# Antibody substitutions against a polymerase nucleotidyl transferase domain

The target is a polymerase nucleotidyl transferase domain-containing protein from Bacteroidota.

Target sequence: MIEKSIILGLILKIANSINPDKIFLIGSYASGNANNDSDIDLLVIKETKEPKYKRSIEIQRLLIGTKLPVDVVVYTNEEFEKEKNKNYSFVNVAIQDAQLMYERK

Starting antibody Fv, with each chain numbered sequentially: VH: QVQLVQSGAEVKKPGSSVKVSCKVSGGSFDLTSINWVRQAPGQGLEWMGRIFPFSGIANYAQKFQGRVTITADESTSTAYMELSSLRSEDTAVYYCARLNSKTRKYIWGQGTMVTVSS VL: DIQMTQSPSSLSASVGDRVTITCQASQDIGKYLNWYQHKPGKAPNLLISDASKLQTGVPSRFSGSGSGTHFTFTISSLQPEDIATYYCQHSDSFSPYTFGQGTKLEIK

The two are predicted to dock like this:
Amino acid sequence: MIEKSIILGLILKIANSINPDKIFLIGSYASGNANNDSDIDLLVIKETKEPKYKRSIEIQRLLIGTKLPVDVVVYTNEEFEKEKNKNYSFVNVAIQDAQLMYERK
Amino acid sequence: QVQLVQSGAEVKKPGSSVKVSCKVSGGSFDLTSINWVRQAPGQGLEWMGRIFPFSGIANYAQKFQGRVTITADESTSTAYMELSSLRSEDTAVYYCARLNSKTRKYIWGQGTMVTVSS
Amino acid sequence: DIQMTQSPSSLSASVGDRVTITCQASQDIGKYLNWYQHKPGKAPNLLISDASKLQTGVPSRFSGSGSGTHFTFTISSLQPEDIATYYCQHSDSFSPYTFGQGTKLEIK
């Protein structure tokens, strides 16, 4: 299992580089069900005009040297709010266990 | 079997601070946020803020911004709410509460009466 | 912050009456709305979660409906023990909790 301090350091690295609005920890690390094979799942809220499939590339490039198993999805605030209220959407399911890791003032 | 057990009643003077504890037992401390809600006599329920124990990030209601500090101690599985610059209007019962995300049920502490009088 | 506005602020009704309380959210909150009953000296008692889901042990005379910004709470036949203050509450893992101002229910 990846230590909490490593996850917190990862969050700061992403936040300082891309200036997102919010970062949530989701999935097994957020729910307390992580094991040695678990990925660190992150939901990033950032305003962007990029199509969804391209948004995580910048973040993945930032993380290459860490060799950490990180899965990142990026939503705009409008997309997040819309999907949050949509039954059975990825966001709707993920928010039930999500932990706020970073929020821009 | 998750329980939230709060510290005992307090009597405080105006201008002082109070720190109420909320110990989580029978479950994982880091699962979901821990929320603080109060009710003054004759008033409605008032959300004060919450903490996400994993990150230590707290959010506060605008009314309490600058006077409330919510913290968590992972080693003791205990959250704290500290309210400073107390006034008589802060006389209330203070509750901690936690959402069980699987059942979507809230688990409430027993409440802590804080009385502010000269 | 999301604001929750309850109507009415107080209500007097007779035993057996149908009672309706409404809650309006300042923005779309989906079905993330709870209804609480609060009696003096006790912790708030959750009656309905997710706009319409009746909690275990709660009498069937209580019901809720709605989604988005408009929500309704109903007591189909008011009983003497239903004297309380009722609150709607927006709750999700991401947003600050927000309570409505409460509706004080009294028996005539």

All structures and outcomes below come from a computational model and have not been checked by experiment.

## Heavy Leu31→Ile + heavy Ser55→Arg

This mutant scores far below the template, which for now is the starting antibody. In the template, heavy Leu31 rests on target Gly32, while heavy Ser55 in CDR-H2 hydrogen-bonds to the backbone of target Leu100. Arginine may be too long for that close contact, but the model cannot place the mutant reliably.

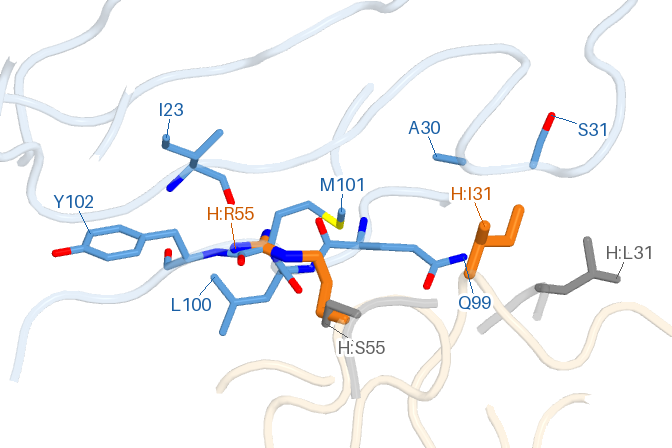
Heavy Ser55→Arg and Leu31→Ile overlaid on the template pose near target Gln99–Tyr102, with old side chains gray, new ones orange and target residues blue. Here and below, any dashes link polar atoms that lie close in one sampled model; the text follows the consensus of the predictions, so the two can differ.

## Heavy Phe52→Ser + heavy Ser55→Arg + heavy Ser101→Ala

Predicted binding is much worse, and the pose is uncertain. Serine removes the heavy Phe52 ring that lies against target Gln99 and Leu100. Alanine lacks the hydroxyl that links heavy Ser101 to target Asp97. Either loss, or the arginine, could be responsible.

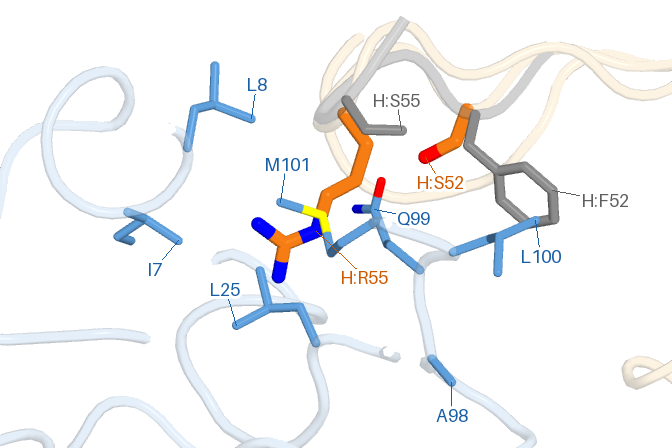
Heavy Ser55→Arg and Phe52→Ser overlaid on the template pose near target Gln99, Leu100 and Met101.

## Heavy Phe52→Val + heavy Phe54→Asp + heavy Arg104→Gln

The mutant scores well below the template and yields no dependable pose. Heavy Phe54 normally covers target Lys4, Ile7, Leu25 and Met101, a largely nonpolar patch where aspartate would be costly to bury. Valine also shrinks heavy position 52, while heavy Arg104 only grazed target Gln96.

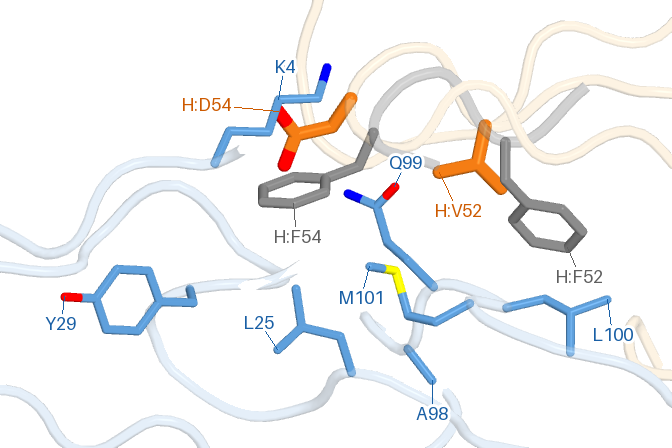
Heavy Phe54→Asp and Phe52→Val overlaid on the template pose near target Lys4, Leu25 and Gln99–Met101.

## Heavy Phe52→Leu + light Ile29→Val

This pair is predicted to bind far worse, with no clear placement. Light Ile29 hardly reaches target Asn85, so the flat ring of heavy Phe52 seems the likelier loss, although valine could disturb the shape of CDR-L1.

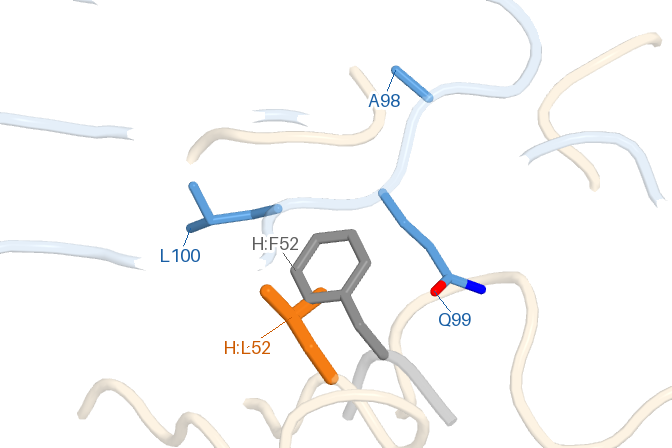
Heavy Phe52→Leu beside target Ala98, Gln99 and Leu100.

## Heavy Leu31→Gln + light Tyr32→Trp

The mutant scores above the template and replaces it. Light Tyr32 hydrogen-bonded to target Asn92. Tryptophan instead bonds to the backbone of target Lys84 and spreads across Asn92, Ile95 and Gln96. Heavy Gln31 leaves target Gly32 but keeps its backbone bond to Gln99. The broad indole ring plausibly supplies the gain, though neither substitution is tested alone.

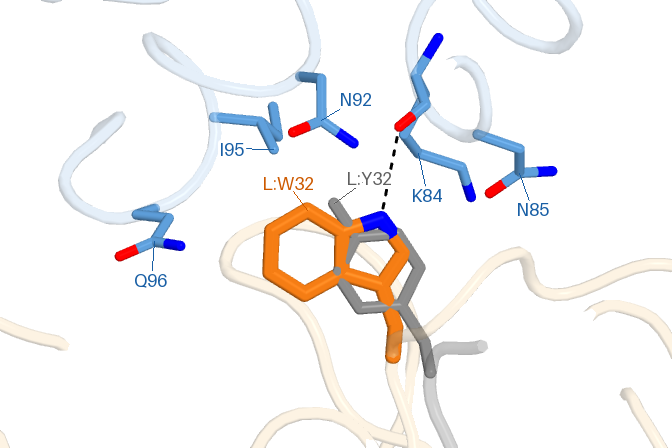
Light Tyr32→Trp among target Lys84, Asn92, Ile95 and Gln96.

## Light Ser93→Leu + light Phe94→Arg

Binding is predicted to be worse. In CDR-L3, leucine trades the hydrogen bonds from light Ser93 to the backbone of target Ile95 and Gln96 for packing on Ile95. Light Arg94 abandons target Phe24, Phe80 and Ile95, forming a salt bridge with Glu81 but approaching the like-charged Lys84. The new ion pair apparently cannot repay these losses.

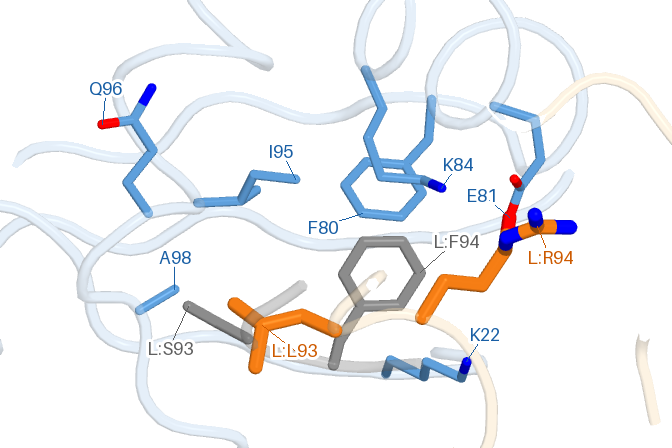
Light Phe94→Arg and Ser93→Leu near target Phe80, Glu81, Lys84 and Ile95.

## Heavy Asp30→Gln + heavy Pro53→Gln + light Gly30→Leu

This combination scores below the template. Light Leu30 adds packing on target Asn85 and Lys86, but two salt bridges vanish: heavy Asp30 to target Lys4, and heavy Arg104 to target Asp97. Heavy position 53 stays peripheral. Replacing proline and glycine may also alter the loops, so the cause is unresolved.

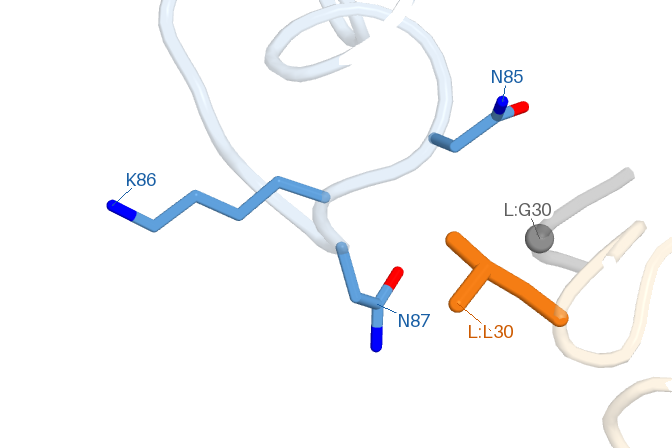
Light Gly30→Leu beside target Asn85, Lys86 and Asn87.

## Heavy Arg104→Asp + light Ser93→Leu

The score falls far below the template's, and no convincing pose emerges. In this template, heavy Arg104 in CDR-H3 hydrogen-bonds to target Gln96 and pairs with Asp97. Reversing its charge probably turns attraction into repulsion, while light position 93 again loses its hydroxyl.

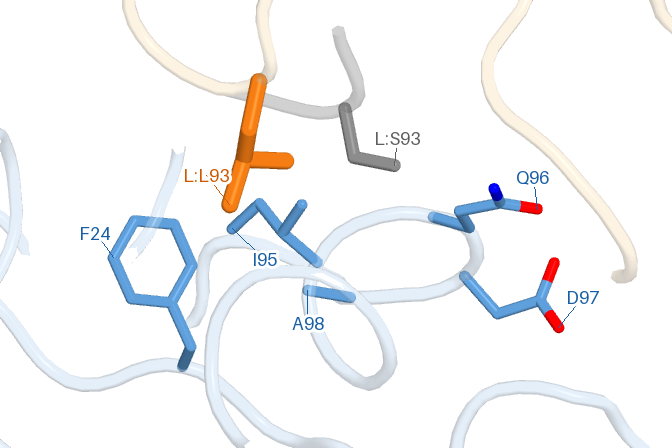
Light Ser93→Leu overlaid on the template pose near target Ile95, Gln96 and Asp97.

## Heavy Asp30→Leu + light Phe94→Thr

Predicted to bind far better, this mutant becomes the template. Light Thr94 retains packing on target Phe24, Phe80 and Ile95 and adds a hydrogen bond to Lys84. Its methyl and hydroxyl seem suited to a nonpolar pocket with a charged rim. Heavy Leu30 keeps the backbone bond to target Gln99 but gives up the Lys4 salt bridge, which is evidently dispensable here. The two contributions cannot be separated.

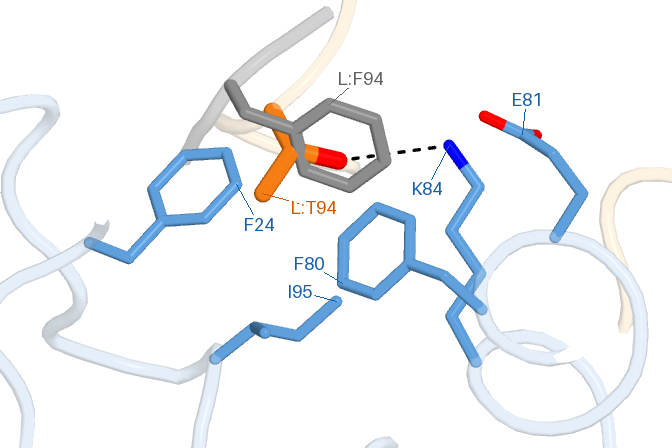
Light Phe94→Thr among target Phe24, Phe80, Lys84 and Ile95.

## Heavy Phe54→Leu + light Asp92→Tyr

The mutant scores far below the new template. Heavy Leu54 still meets target Lys4 and Met101 but no longer reaches Ile7 or Leu25. Light Tyr92 packs on target Lys84 and Asn85, yet cannot replace aspartate's salt bridge to Lys84. Light Asp28 also loses its backbone bond to target Asn85.

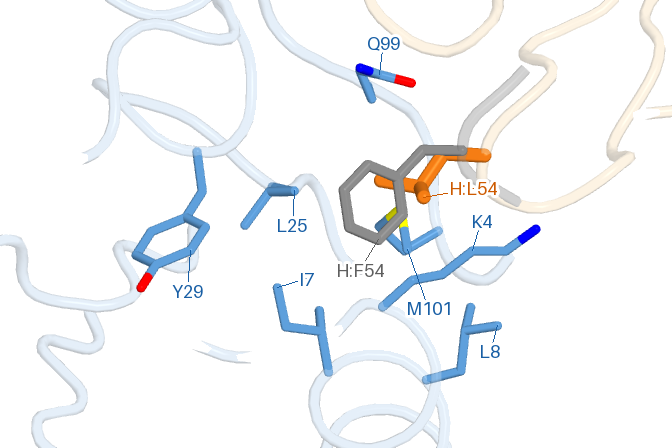
Heavy Phe54→Leu near target Lys4, Ile7, Leu25 and Met101.

## Heavy Ser55→Asp + light Ile29→Arg

Much worse binding is predicted, without a trustworthy pose. Aspartate cannot ordinarily donate a hydrogen bond as heavy Ser55 can, and it would put a charge beside target Met101. Arginine at the marginal light position 29 might also disrupt its loop.

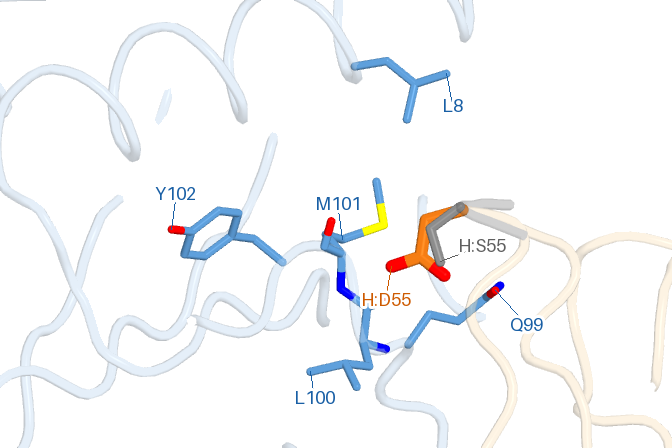
Heavy Ser55→Asp overlaid on the template pose near target Leu100, Met101 and Tyr102.

## Heavy Phe54→Ala + heavy Ser55→Asn + light Asp50→Gly

This mutant scores far below the template. Heavy Ala54 only skims the target, and heavy Asn55 bonds to the backbone of target Met101 instead of Leu100. The pose shifts, and heavy Arg104 loses target Asp97. Light position 50 has no stable contact either way, which points toward a loosened CDR-H2.

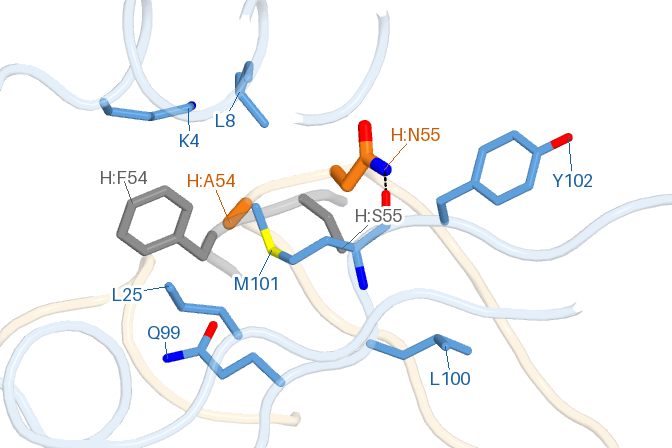
Heavy Phe54→Ala and Ser55→Asn near target Lys4, Leu25, Leu100 and Met101.

## Heavy Phe52→Arg + light Thr94→Ser

The pair is predicted to bind far worse. Light Ser94 keeps threonine's partners, and heavy Arg52 still lies on target Gln99 and Leu100, adding a bond to the Ala98 backbone. However, heavy Leu30 and Gln31 both lose their backbone bonds to target Gln99. Arginine may unsettle the neighboring CDR-H1, though the missing threonine methyl could matter too.

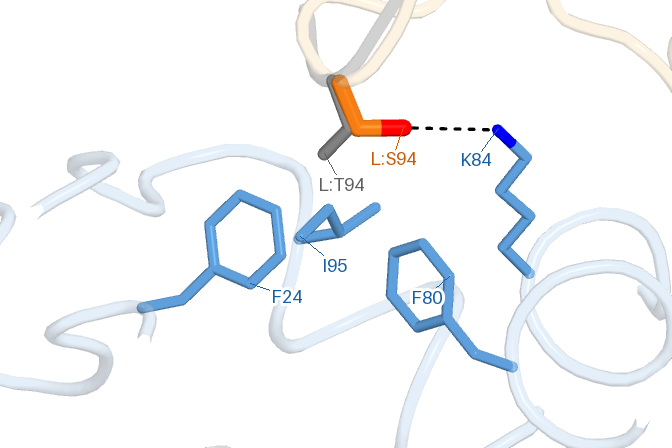
Light Thr94→Ser among target Phe24, Phe80, Lys84 and Ile95.

## Heavy Leu30→Phe + heavy Phe52→Leu + light Ile29→Met

The result scores well below the template. Heavy Phe30 loses the backbone bond to target Gln99, and heavy Leu52 touches Leu100 but no longer Gln99. Light Met29 remains peripheral. A weaker hold on target Gln99 is a plausible cause, despite a regained bond between heavy Phe54 and target Lys4.

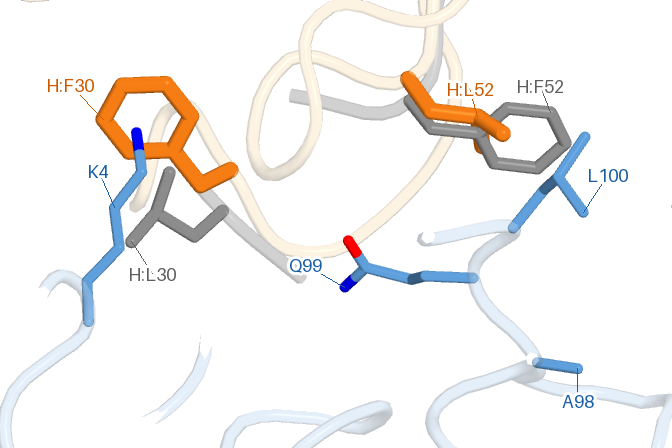
Heavy Phe52→Leu and Leu30→Phe near target Lys4, Gln99 and Leu100.

## Heavy Phe54→Leu + heavy Thr103→Asn

This mutant scores about level with the template, which is retained. Heavy position 103 makes no lasting contact with either side chain, and heavy Leu54 packs on target Lys4, Gln99 and Met101. Leucine therefore appears tolerated, suggesting that light Asp92→Tyr drove the earlier drop when paired with it.

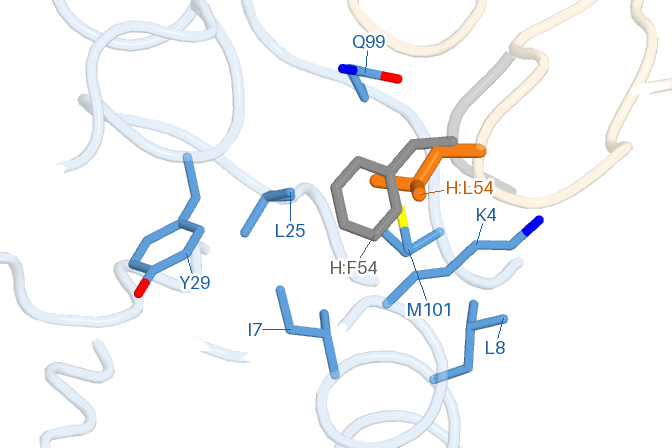
Heavy Phe54→Leu near target Lys4, Leu25, Gln99 and Met101.

## Heavy Ser55→Asp + light Gly30→Lys

Predicted binding is far worse. The antibody adopts a different pose, in which heavy Asp55 pairs with target Lys13 and rests on Thr66, while light Lys30 finds no regular partner. This salt bridge is no bonus, since the original contacts with target Leu100 and Met101 are gone.

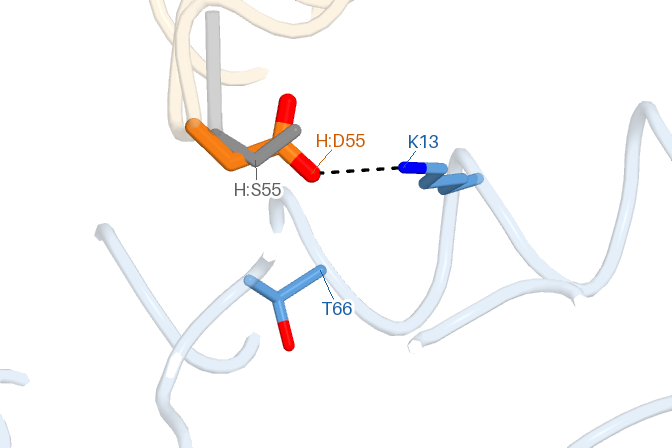
Heavy Ser55→Asp near target Lys13 and Thr66, with the template overlaid on the new pose.

## Heavy Thr32→Arg + heavy Phe54→Leu + heavy Ile57→Val

The mutant scores above the template and is carried forward. Heavy Arg32 only brushes target Ala30, Ser31 and Asp97. Heavy Leu54 keeps target Lys4 and Met101, while heavy Val57 keeps Leu100 but releases Met101 and Tyr102. Heavy Leu30 loses its backbone bond to target Gln99. These thinner contacts do not explain the improvement.

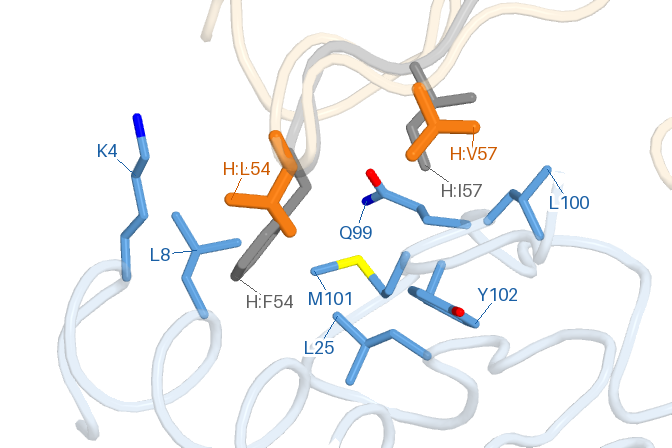
Heavy Phe54→Leu and Ile57→Val near target Lys4 and Leu100–Tyr102.

## The final template

The best design is predicted to bind far better than the starting antibody, with a confidently modelled interface. It carries heavy Asp30→Leu + Leu31→Gln + Thr32→Arg + Phe54→Leu + Ile57→Val and light Tyr32→Trp + Phe94→Thr.

Final sequence: VH: QVQLVQSGAEVKKPGSSVKVSCKVSGGSFLQRSINWVRQAPGQGLEWMGRIFPLSGVANYAQKFQGRVTITADESTSTAYMELSSLRSEDTAVYYCARLNSKTRKYIWGQGTMVTVSS VL: DIQMTQSPSSLSASVGDRVTITCQASQDIGKWLNWYQHKPGKAPNLLISDASKLQTGVPSRFSGSGSGTHFTFTISSLQPEDIATYYCQHSDSTSPYTFGQGTKLEIK

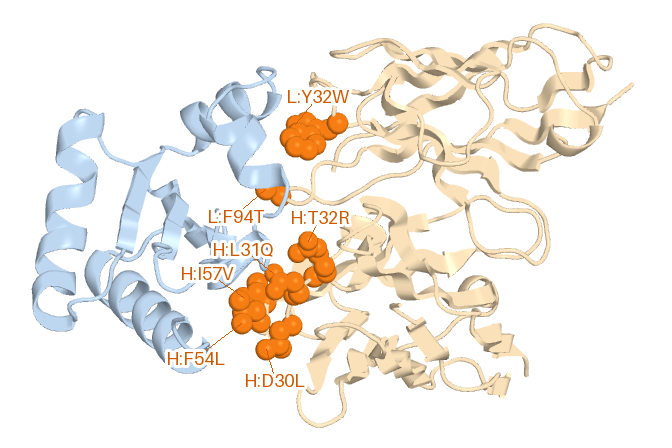
The final complex, with the target pale blue, the antibody pale orange and substituted side chains as orange spheres.

## What this target wants

Along the target's Gln99–Met101 strand, the predictions favor an aromatic ring at heavy Phe52 and a small hydroxyl at heavy Ser55. Every mutant altering either scores far lower, although always with other substitutions present. Heavy position 54 suits a sizable nonpolar side chain, phenylalanine or leucine, against target Lys4 and Met101.

On the light chain, the model favors broad Trp32 over target Asn92, Ile95 and Gln96, and compact Thr94 between target Phe24, Phe80, Ile95 and Lys84. Complementary charges also appear worth keeping: light Asp92 for target Lys84, and heavy Arg104 for target Asp97.

The predictions disfavor charged residues at heavy positions 52, 54 and 55, alanine at heavy 54, and bulky leucine or arginine at light 93 and 94, respectively. A new contact is not enough when it displaces well-fitted packing or backbone hydrogen bonds.